Client: Which surface of the target does this nanobody cover?

Consultant: The target is a Halobacterial output domain-containing protein, and the nanobody lies across two of its helical stretches. Small and hydrophobic residues line this surface, with acidic side chains alongside. All structures and outcomes here come from computation, with no affinity measured.

Client: Here are the sequences, numbered sequentially along each chain instead of by an antibody scheme.

Target: MSHPVRAARRYVQRDHASIVSGIDACADAVAEPWDTARTTDADAVADGLHRALEETGILESLPGVLAGAVDATGHELRARPVAGPPYVVVTSRGPVLRATIDPGRLVIRFDAFEVVRDSEPGHPPAYRRRDGVELAVSIE

Starting nanobody: QLQLVESGGGLVQAGGSMRLSCAASRNVRLFVMGWHRQAPGKQRELVAKILFGETTYADSVKGRFTISRDNTKNTVYLQMNSLKVEDTAVYYCAAFSYKTDETYWGQGTQVTVSS

Here is the predicted structure of the unmutated complex.
């Protein structure tokens, strides 16, 4: 694990535990009305999560999390991030923060849902609630 | 501007139960609502918090205390069971908003657990 990746992950874990906890709660709210443990409606998951993050104010705080994580790596952002593409994208697995820095593209994922695939070709993947939020940091 | 008013504290024997209430002056659905306590000579500590349906508890109260909310009444509750003398403290209701990064506090309610 490279120094920039370790620095960014440590920063988020230490300084933004409340954000991770809030994302966890939003994901639970998204999954709460599901009839089963799974859904194949990826757009409903992503849209529902986006709305919950927006309503709580968490979405608006994510550019600051990204900026702080980049600062923790010792590198610089090329522009001020906003709560939308390309910096912040809310996917059916969770929110993703992205920034271009000198070593490459820093990617921070807050994985709240996991993909479950069946063996039949042509079937869409299903999504289920993870136990908590898995924080994953990489440079691509 | 958000006001929080706690009620339900008082004197209770060890092993007993008590329910605290926190009435909010406006809708708090999108807030992280919580209970903190401060025992004599100690720092204020988190007891429980809730956002939507997700709850978190201090280890010292797990299995004995339950936080809940009724959004139609703008009220948050702390059900305290199997009370111990060590639970004696002033209990404070708290509301946190990610939008403002501010925490609002109630005035506190005394809970005294006698042996």
């Amino acid at each position: 694990m490279s120094h920039p990746v370790r620095a960014a992950r440590r920063y988020v874990q230490r300084d933004h535990a409340s954000i991770v906890s809030g994302i966890d709660a939003c994901a639970d709210a998204v999954a709460e009305p599901w009839d089963t443990a799974r859904t194949t409606d990826a757009d409903a998951v992503a849209d529902g999560l986006h709305r919950a993050l927006e309503e709580t104010g968490i979405l608006e705080s994510l550019p600051g999390v990204l900026a702080g994580a980049v600062d923790a790596t010792g590198h610089e952002l090329r522009a001020r991030p906003v709560a939308g593409p390309p910096y912040v994208v809310v996917t059916s697995r969770g929110p993703v923060l992205r920034a271009t820095i000198d070593p490459g593209r820093l990617v921070i994922r807050f994985d709240a849902f996991e993909v479950v695939r069946d063996s039949e070709p042509g079937h869409p993947p299903a999504y289920r609630r993870r136990d908590g939020v898995e924080l994953a940091v990489s440079i691509e | 501007q958000l006001q929080l008013v706690e009620s339900g504290g008082g004197l209770v024997q060890a092993g007993g139960s008590m329910r605290l209430s926190c009435a909010a002056s406006r809708n708090v659905r999108l807030f992280v609502m919580g209970w903190h306590r401060q025992a004599p000579g100690k720092q204020r500590e988190l007891v429980a918090k809730i956002l939507f349906g997700e709850t978190t508890y201090a280890d010292s109260v797990k299995g004995r205390f339950t936080i809940s909310r009724d959004n139609t009444k703008n009220t948050v509750y702390l059900q305290m069971n199997s009370l111990k003398v060590e639970d004696t403290a002033v209990y404070y209701c708290a509301a946190f908003s990610y939008k403002t990064d501010e925490t609002y506090w109630g005035q506190g309610t005394q809970v005294t657990v006698s042996s």

How do they meet?

Consultant: In CDR1, R29 forms a salt bridge with target E55, and L30 rests against that glutamate. In CDR2, L51, F52 and E54 gather around target A25. CDR3 places Y98 between the two target stretches and K99 beside target T56 and G57. This is the initial working design.

Client: The first step combines Y98L and K99R. What happens?

Consultant: There is a large predicted loss. Y98 hydrogen-bonds to the backbone of target S18 and touches target I19, G57 and I58, while K99 bonds to the backbone of target E55. The variant has no reliable placement, so its contacts are unknown, and this step cannot separate the substitutions.

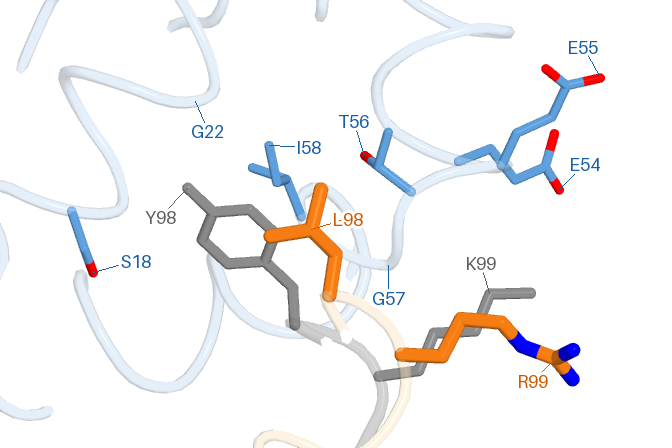
Y98L and K99R near target S18, E55 and G57, with old side chains gray, new ones orange and target residues blue. Only one of the repeated predictions is pictured each time, with dashes for its possible hydrogen bonds; a bond that most other predictions lack is treated as absent in the text.

Client: And Y98L alone?

Consultant: Predicted binding is again greatly reduced, with no dependable docking position. Leucine remains hydrophobic but lacks tyrosine's broad ring and hydroxyl, so it probably cannot bridge the two helical stretches in the same way. Y98 stays.

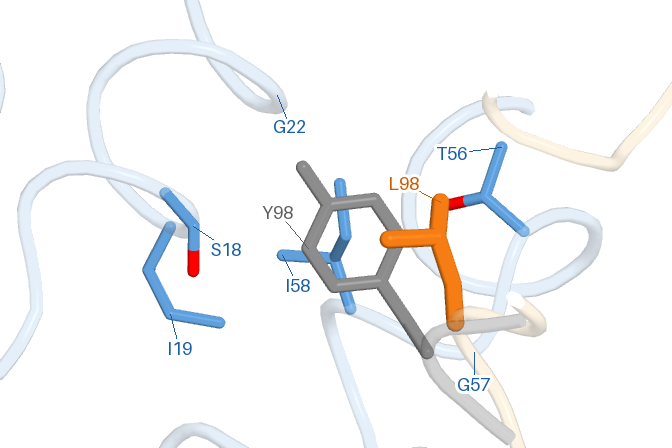
Y98L beside target S18, I19, G57 and I58.

Client: What about E54D with K99R?

Consultant: That gives a predicted gain, and both enter the working design. R99 keeps lysine's bond to the backbone of target E55, adds one to the backbone of the target's E54, and forms a salt bridge with target E60. Arginine's forked, positive tip suits such a cluster of acceptors. The binder's shorter D54 bonds to the backbone of target A25, though it remains near the like charges of target D24 and D28. Binder Y98 also picks up target G22. Either substitution, or both, could be responsible.

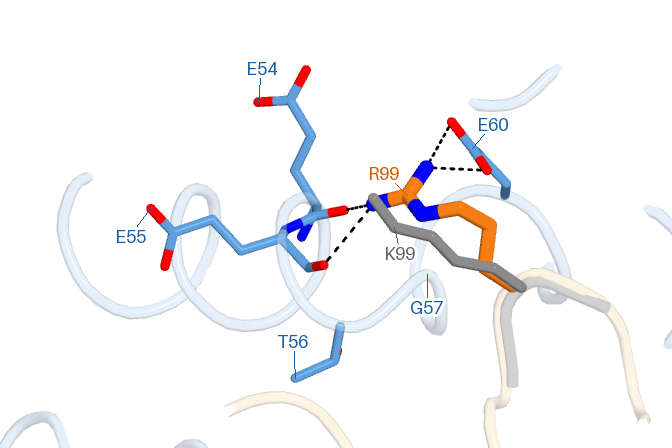
K99R with target E54, E55, G57 and E60.

Client: How do L30Q and K49S fare?

Consultant: They bring a large predicted loss. L30 leans on target E55, while K49 in CDR2 only grazes target S21. The variant cannot be placed with confidence. A polar glutamine may pack less well, or serine may support the loop less well, but neither is tested alone.

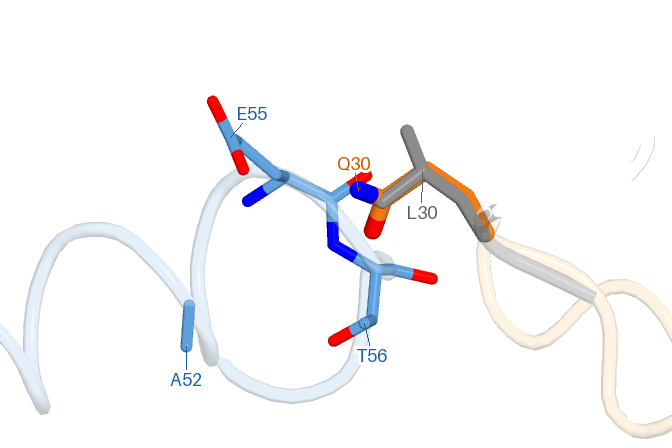
L30Q near target A52, E55 and T56.

Client: What follows from F52N and Y98N?

Consultant: Predicted binding is sharply reduced. F52 covers target A25, C26, A29 and T56. In the working design, Y98 supplements its packing with hydrogen bonds to target S18 and the backbone of G22. No trustworthy arrangement emerges with the asparagines, which are plausibly too small and polar to replace both rings.

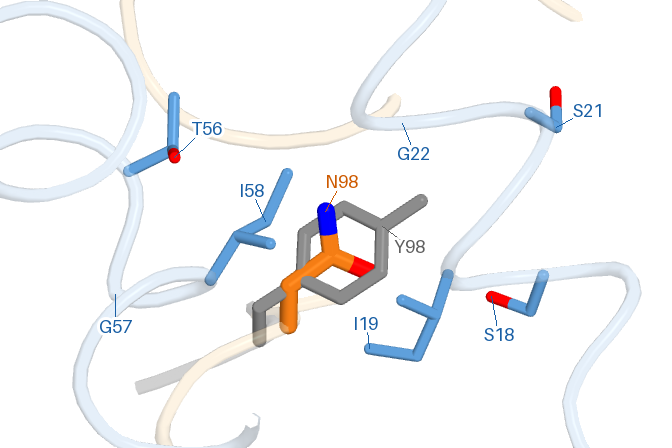
Y98N among target S18, I19, G22 and I58.

Client: And L51Y with D54R?

Consultant: The predicted loss is large. L51 and D54 both touch target A25. Arginine might seem a natural partner for target D24 and D28, but the variant has no reliable placement to show such pairing. Two larger side chains may crowd the helix, although that is only an inference.

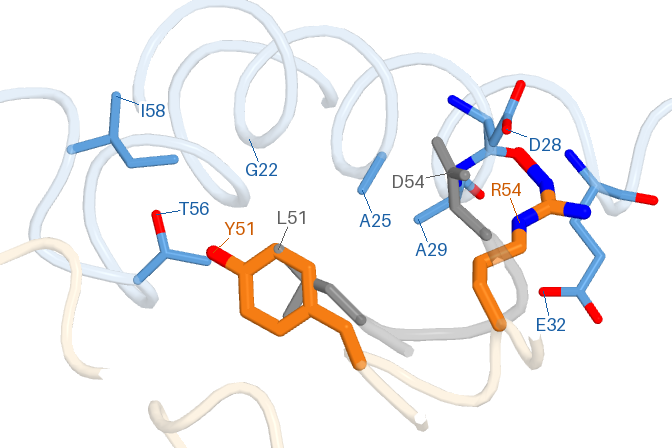
L51Y and D54R near target A25, D28 and E32.

Client: What do K49I and D54L do?

Consultant: Predicted binding is greatly reduced. I49 makes no lasting target contact, where lysine brushes target S21. L54 lies against target D24 and A25 but gives up aspartate's hydrogen bond, and binder Y98 loses its bond to target G22. Leucine removes the charge repulsion, yet a greasy group beside a carboxylate may be a poor trade. K49I could also contribute.

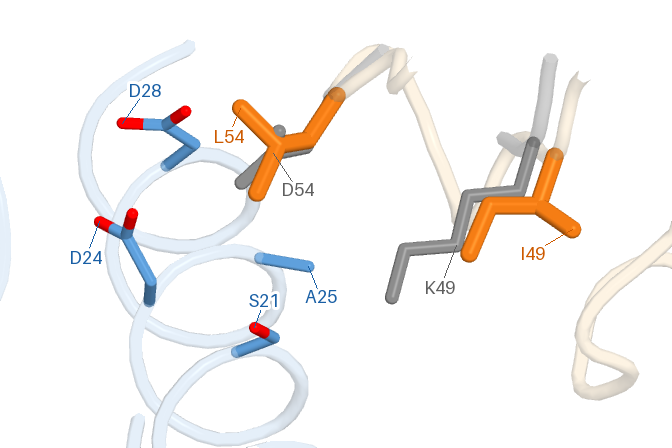
K49I and D54L with target S21, D24, A25 and D28.

Client: How about D54E and Y98F?

Consultant: This pair produces a large predicted loss, with no dependable pose. Glutamate restores the longer acid near target D24 and D28. Phenylalanine keeps the ring at binder position 98 but lacks the hydroxyl for bonding around target S18 and G22. That hydroxyl may matter, though this step does not isolate it.

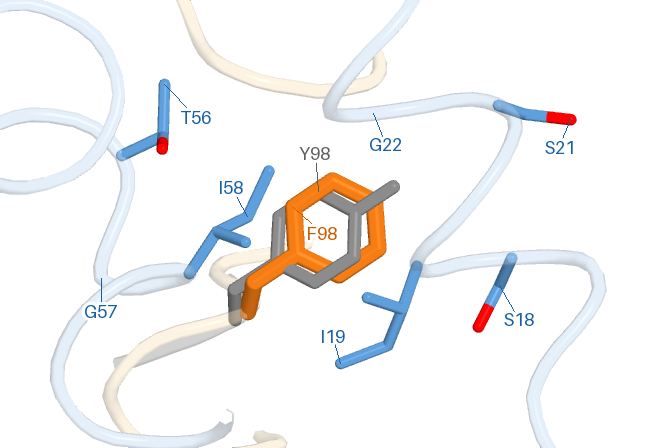
Y98F beside target S18, G22 and I58.

Client: What happens with D54N and F96L?

Consultant: Predicted binding is much reduced, and the variant's placement is uncertain. The contacts do not explain this: asparagine removes a charge near target D24 and D28, and F96 has no stable contact with the target. F96 might support the shape of CDR3 from within.

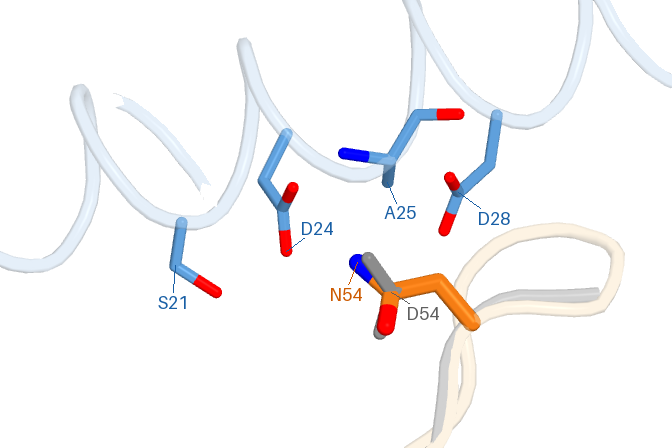
D54N near target D24, A25 and D28.

Client: And F52W with Y98I?

Consultant: A large predicted loss results, again without a reliable complex. Tryptophan may be too bulky for phenylalanine's place over target C26 and A29. Isoleucine, like leucine, lacks the ring and hydroxyl that Y98 sets between target S18 and I58. The working design still carries only E54D and K99R.

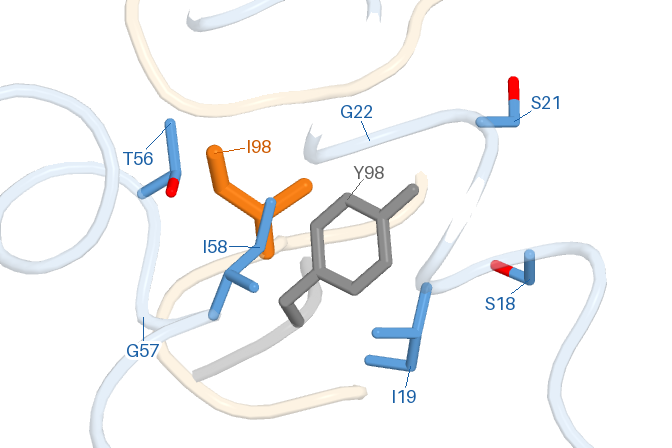
Y98I among target S18, I19, G57 and I58.

Client: What does L30Y do?

Consultant: Predicted binding is improved, and Y30 joins the working design. Leucine touches only target E55, whereas tyrosine reaches target T56 as well. The binder loses the salt bridge from R29 to target E55 and the hydrogen bond from Y98 to target G22, so the ring's wider coverage appears to outweigh those costs.

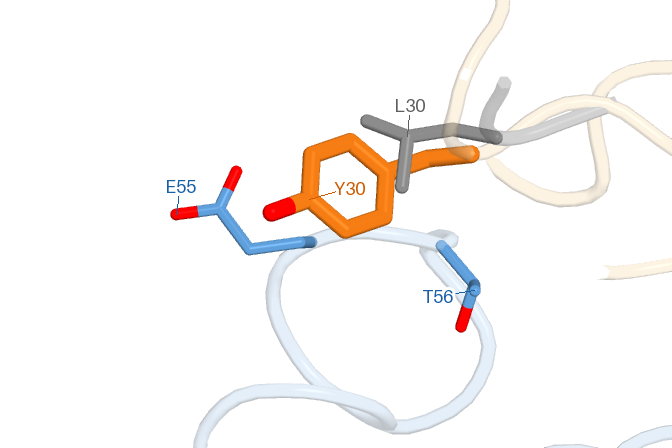
L30Y with target E55 and T56.

Client: How do F52A and Y98L fare?

Consultant: They cause a large predicted loss, and the nanobody docks differently. Binder A52 merely skims target P85 and P86, while L98 sits against target V89. Both have left their helical contacts, which suggests that the original rings help hold the nanobody at that site.

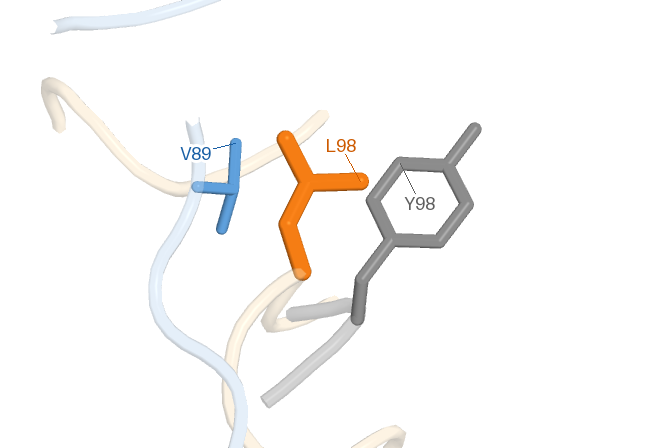
Y98L with target V89.

Client: What about Y30N and R99Y?

Consultant: Predicted binding is strongly reduced, and no credible placement emerges. Asparagine removes the ring covering target E55 and T56. Tyrosine cannot reproduce R99's salt bridge to target E60 and offers fewer donors for the nearby backbone. Either loss could matter.

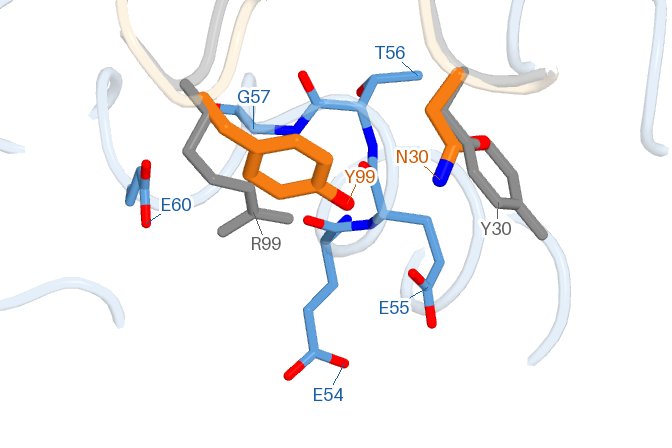
Y30N and R99Y near target E54, E55, T56 and E60.

Client: And F52Y with D54N?

Consultant: The result is a predicted gain, and the working design takes both. N54 hydrogen-bonds to target D24 and D28, so a neutral amide now partners the acids that aspartate would repel. Y52 keeps target C26, A29 and T56 while exchanging target A25 for target A52. Binder Y30 also gains a hydrogen bond to target E55, and L51 reaches target T56. The credit cannot be divided, but the earlier loss with D54N evidently depends on its company, whether F96L or the residues then at binder positions 30 and 52.

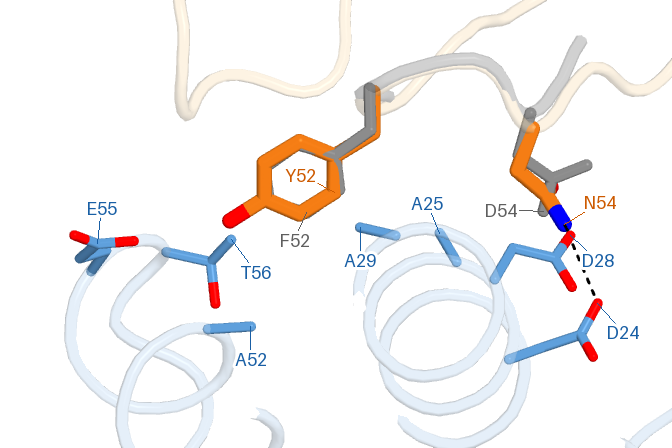
F52Y and D54N with target D24, D28, A29, A52 and T56.

Client: What does Y52I do?

Consultant: Predicted binding is reduced, so Y52 stays. Of tyrosine's target partners, isoleucine retains only A29. Binder L51 shifts from target T56 to G22, and the hydrogen bonds from Y30 to target E55 and from N54 to target D24 disappear. The ring seems both to fill this space and to position its neighbours.

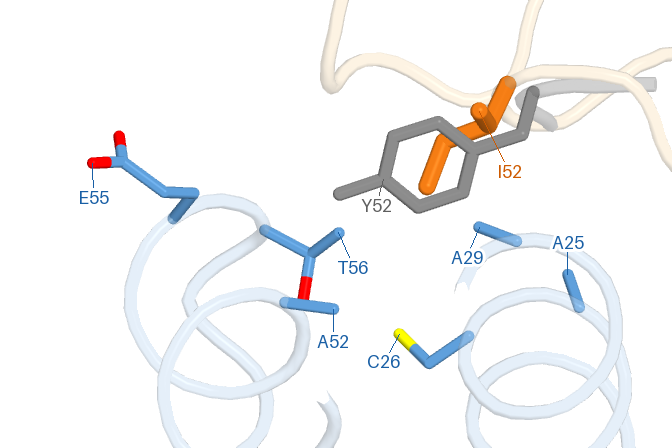
Y52I near target C26, A29, A52 and T56.

Client: How about Y30L with Y98L?

Consultant: That is a large predicted loss, with no reliable docking, and neither is kept. Y30 bonds to target E55 and covers T56, while Y98 spans target S18 to I58. The result fits the single substitutions, which favor tyrosine over leucine at each position.

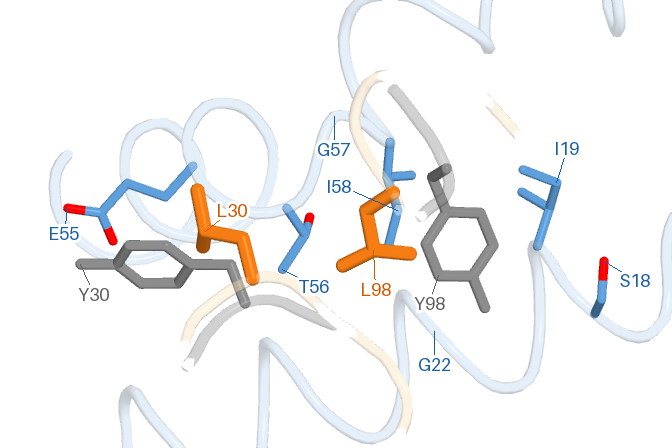
Y30L and Y98L near target S18, E55, T56 and I58.

Client: Which design ranks highest overall?

Consultant: The working design carrying L30Y, F52Y, E54N and K99R relative to the start. Its predicted binding is greatly improved, and its interface is modelled with confidence.

Its sequence is: QLQLVESGGGLVQAGGSMRLSCAASRNVRYFVMGWHRQAPGKQRELVAKILYGNTTYADSVKGRFTISRDNTKNTVYLQMNSLKVEDTAVYYCAAFSYRTDETYWGQGTQVTVSS

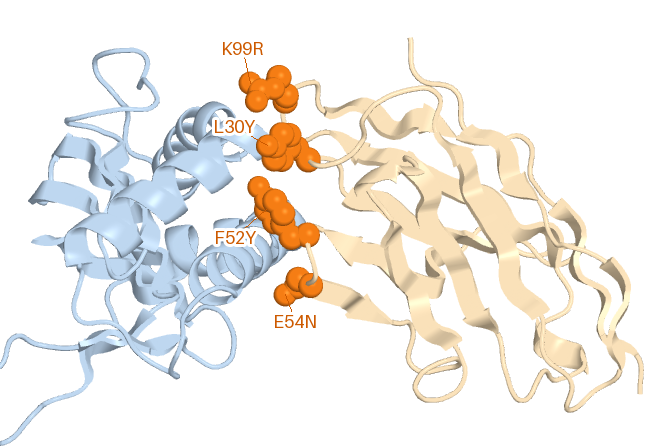
The whole final complex, with the target pale blue, the binder pale orange and side chains that differ from the start as orange spheres.

Client: What does this target want from a binder?

Consultant: The predictions favor aromatic rings across the helices, with polar partners for the surrounding acids. Binder Y98 spans target S18, I19, G22, G57 and I58. Y52 covers target C26, A29, A52 and T56, with L51 packing beside it, and Y30 lies over target E55 and T56. These tyrosines have the most direct support, since each outranks an aliphatic residue in a single substitution.

Paired steps favor a neutral hydrogen-bond donor, asparagine, at binder position 54, facing target D24 and D28. They also favor arginine at 99, reaching target E60 and the backbone of target E54 and E55.

The predictions argue against exchanging the rings for smaller side chains, especially at binder position 98. More tentatively, they discourage leucine or arginine at 54, extra bulk at 51, and assuming that binder K49 and F96 are free to change because they make so little contact.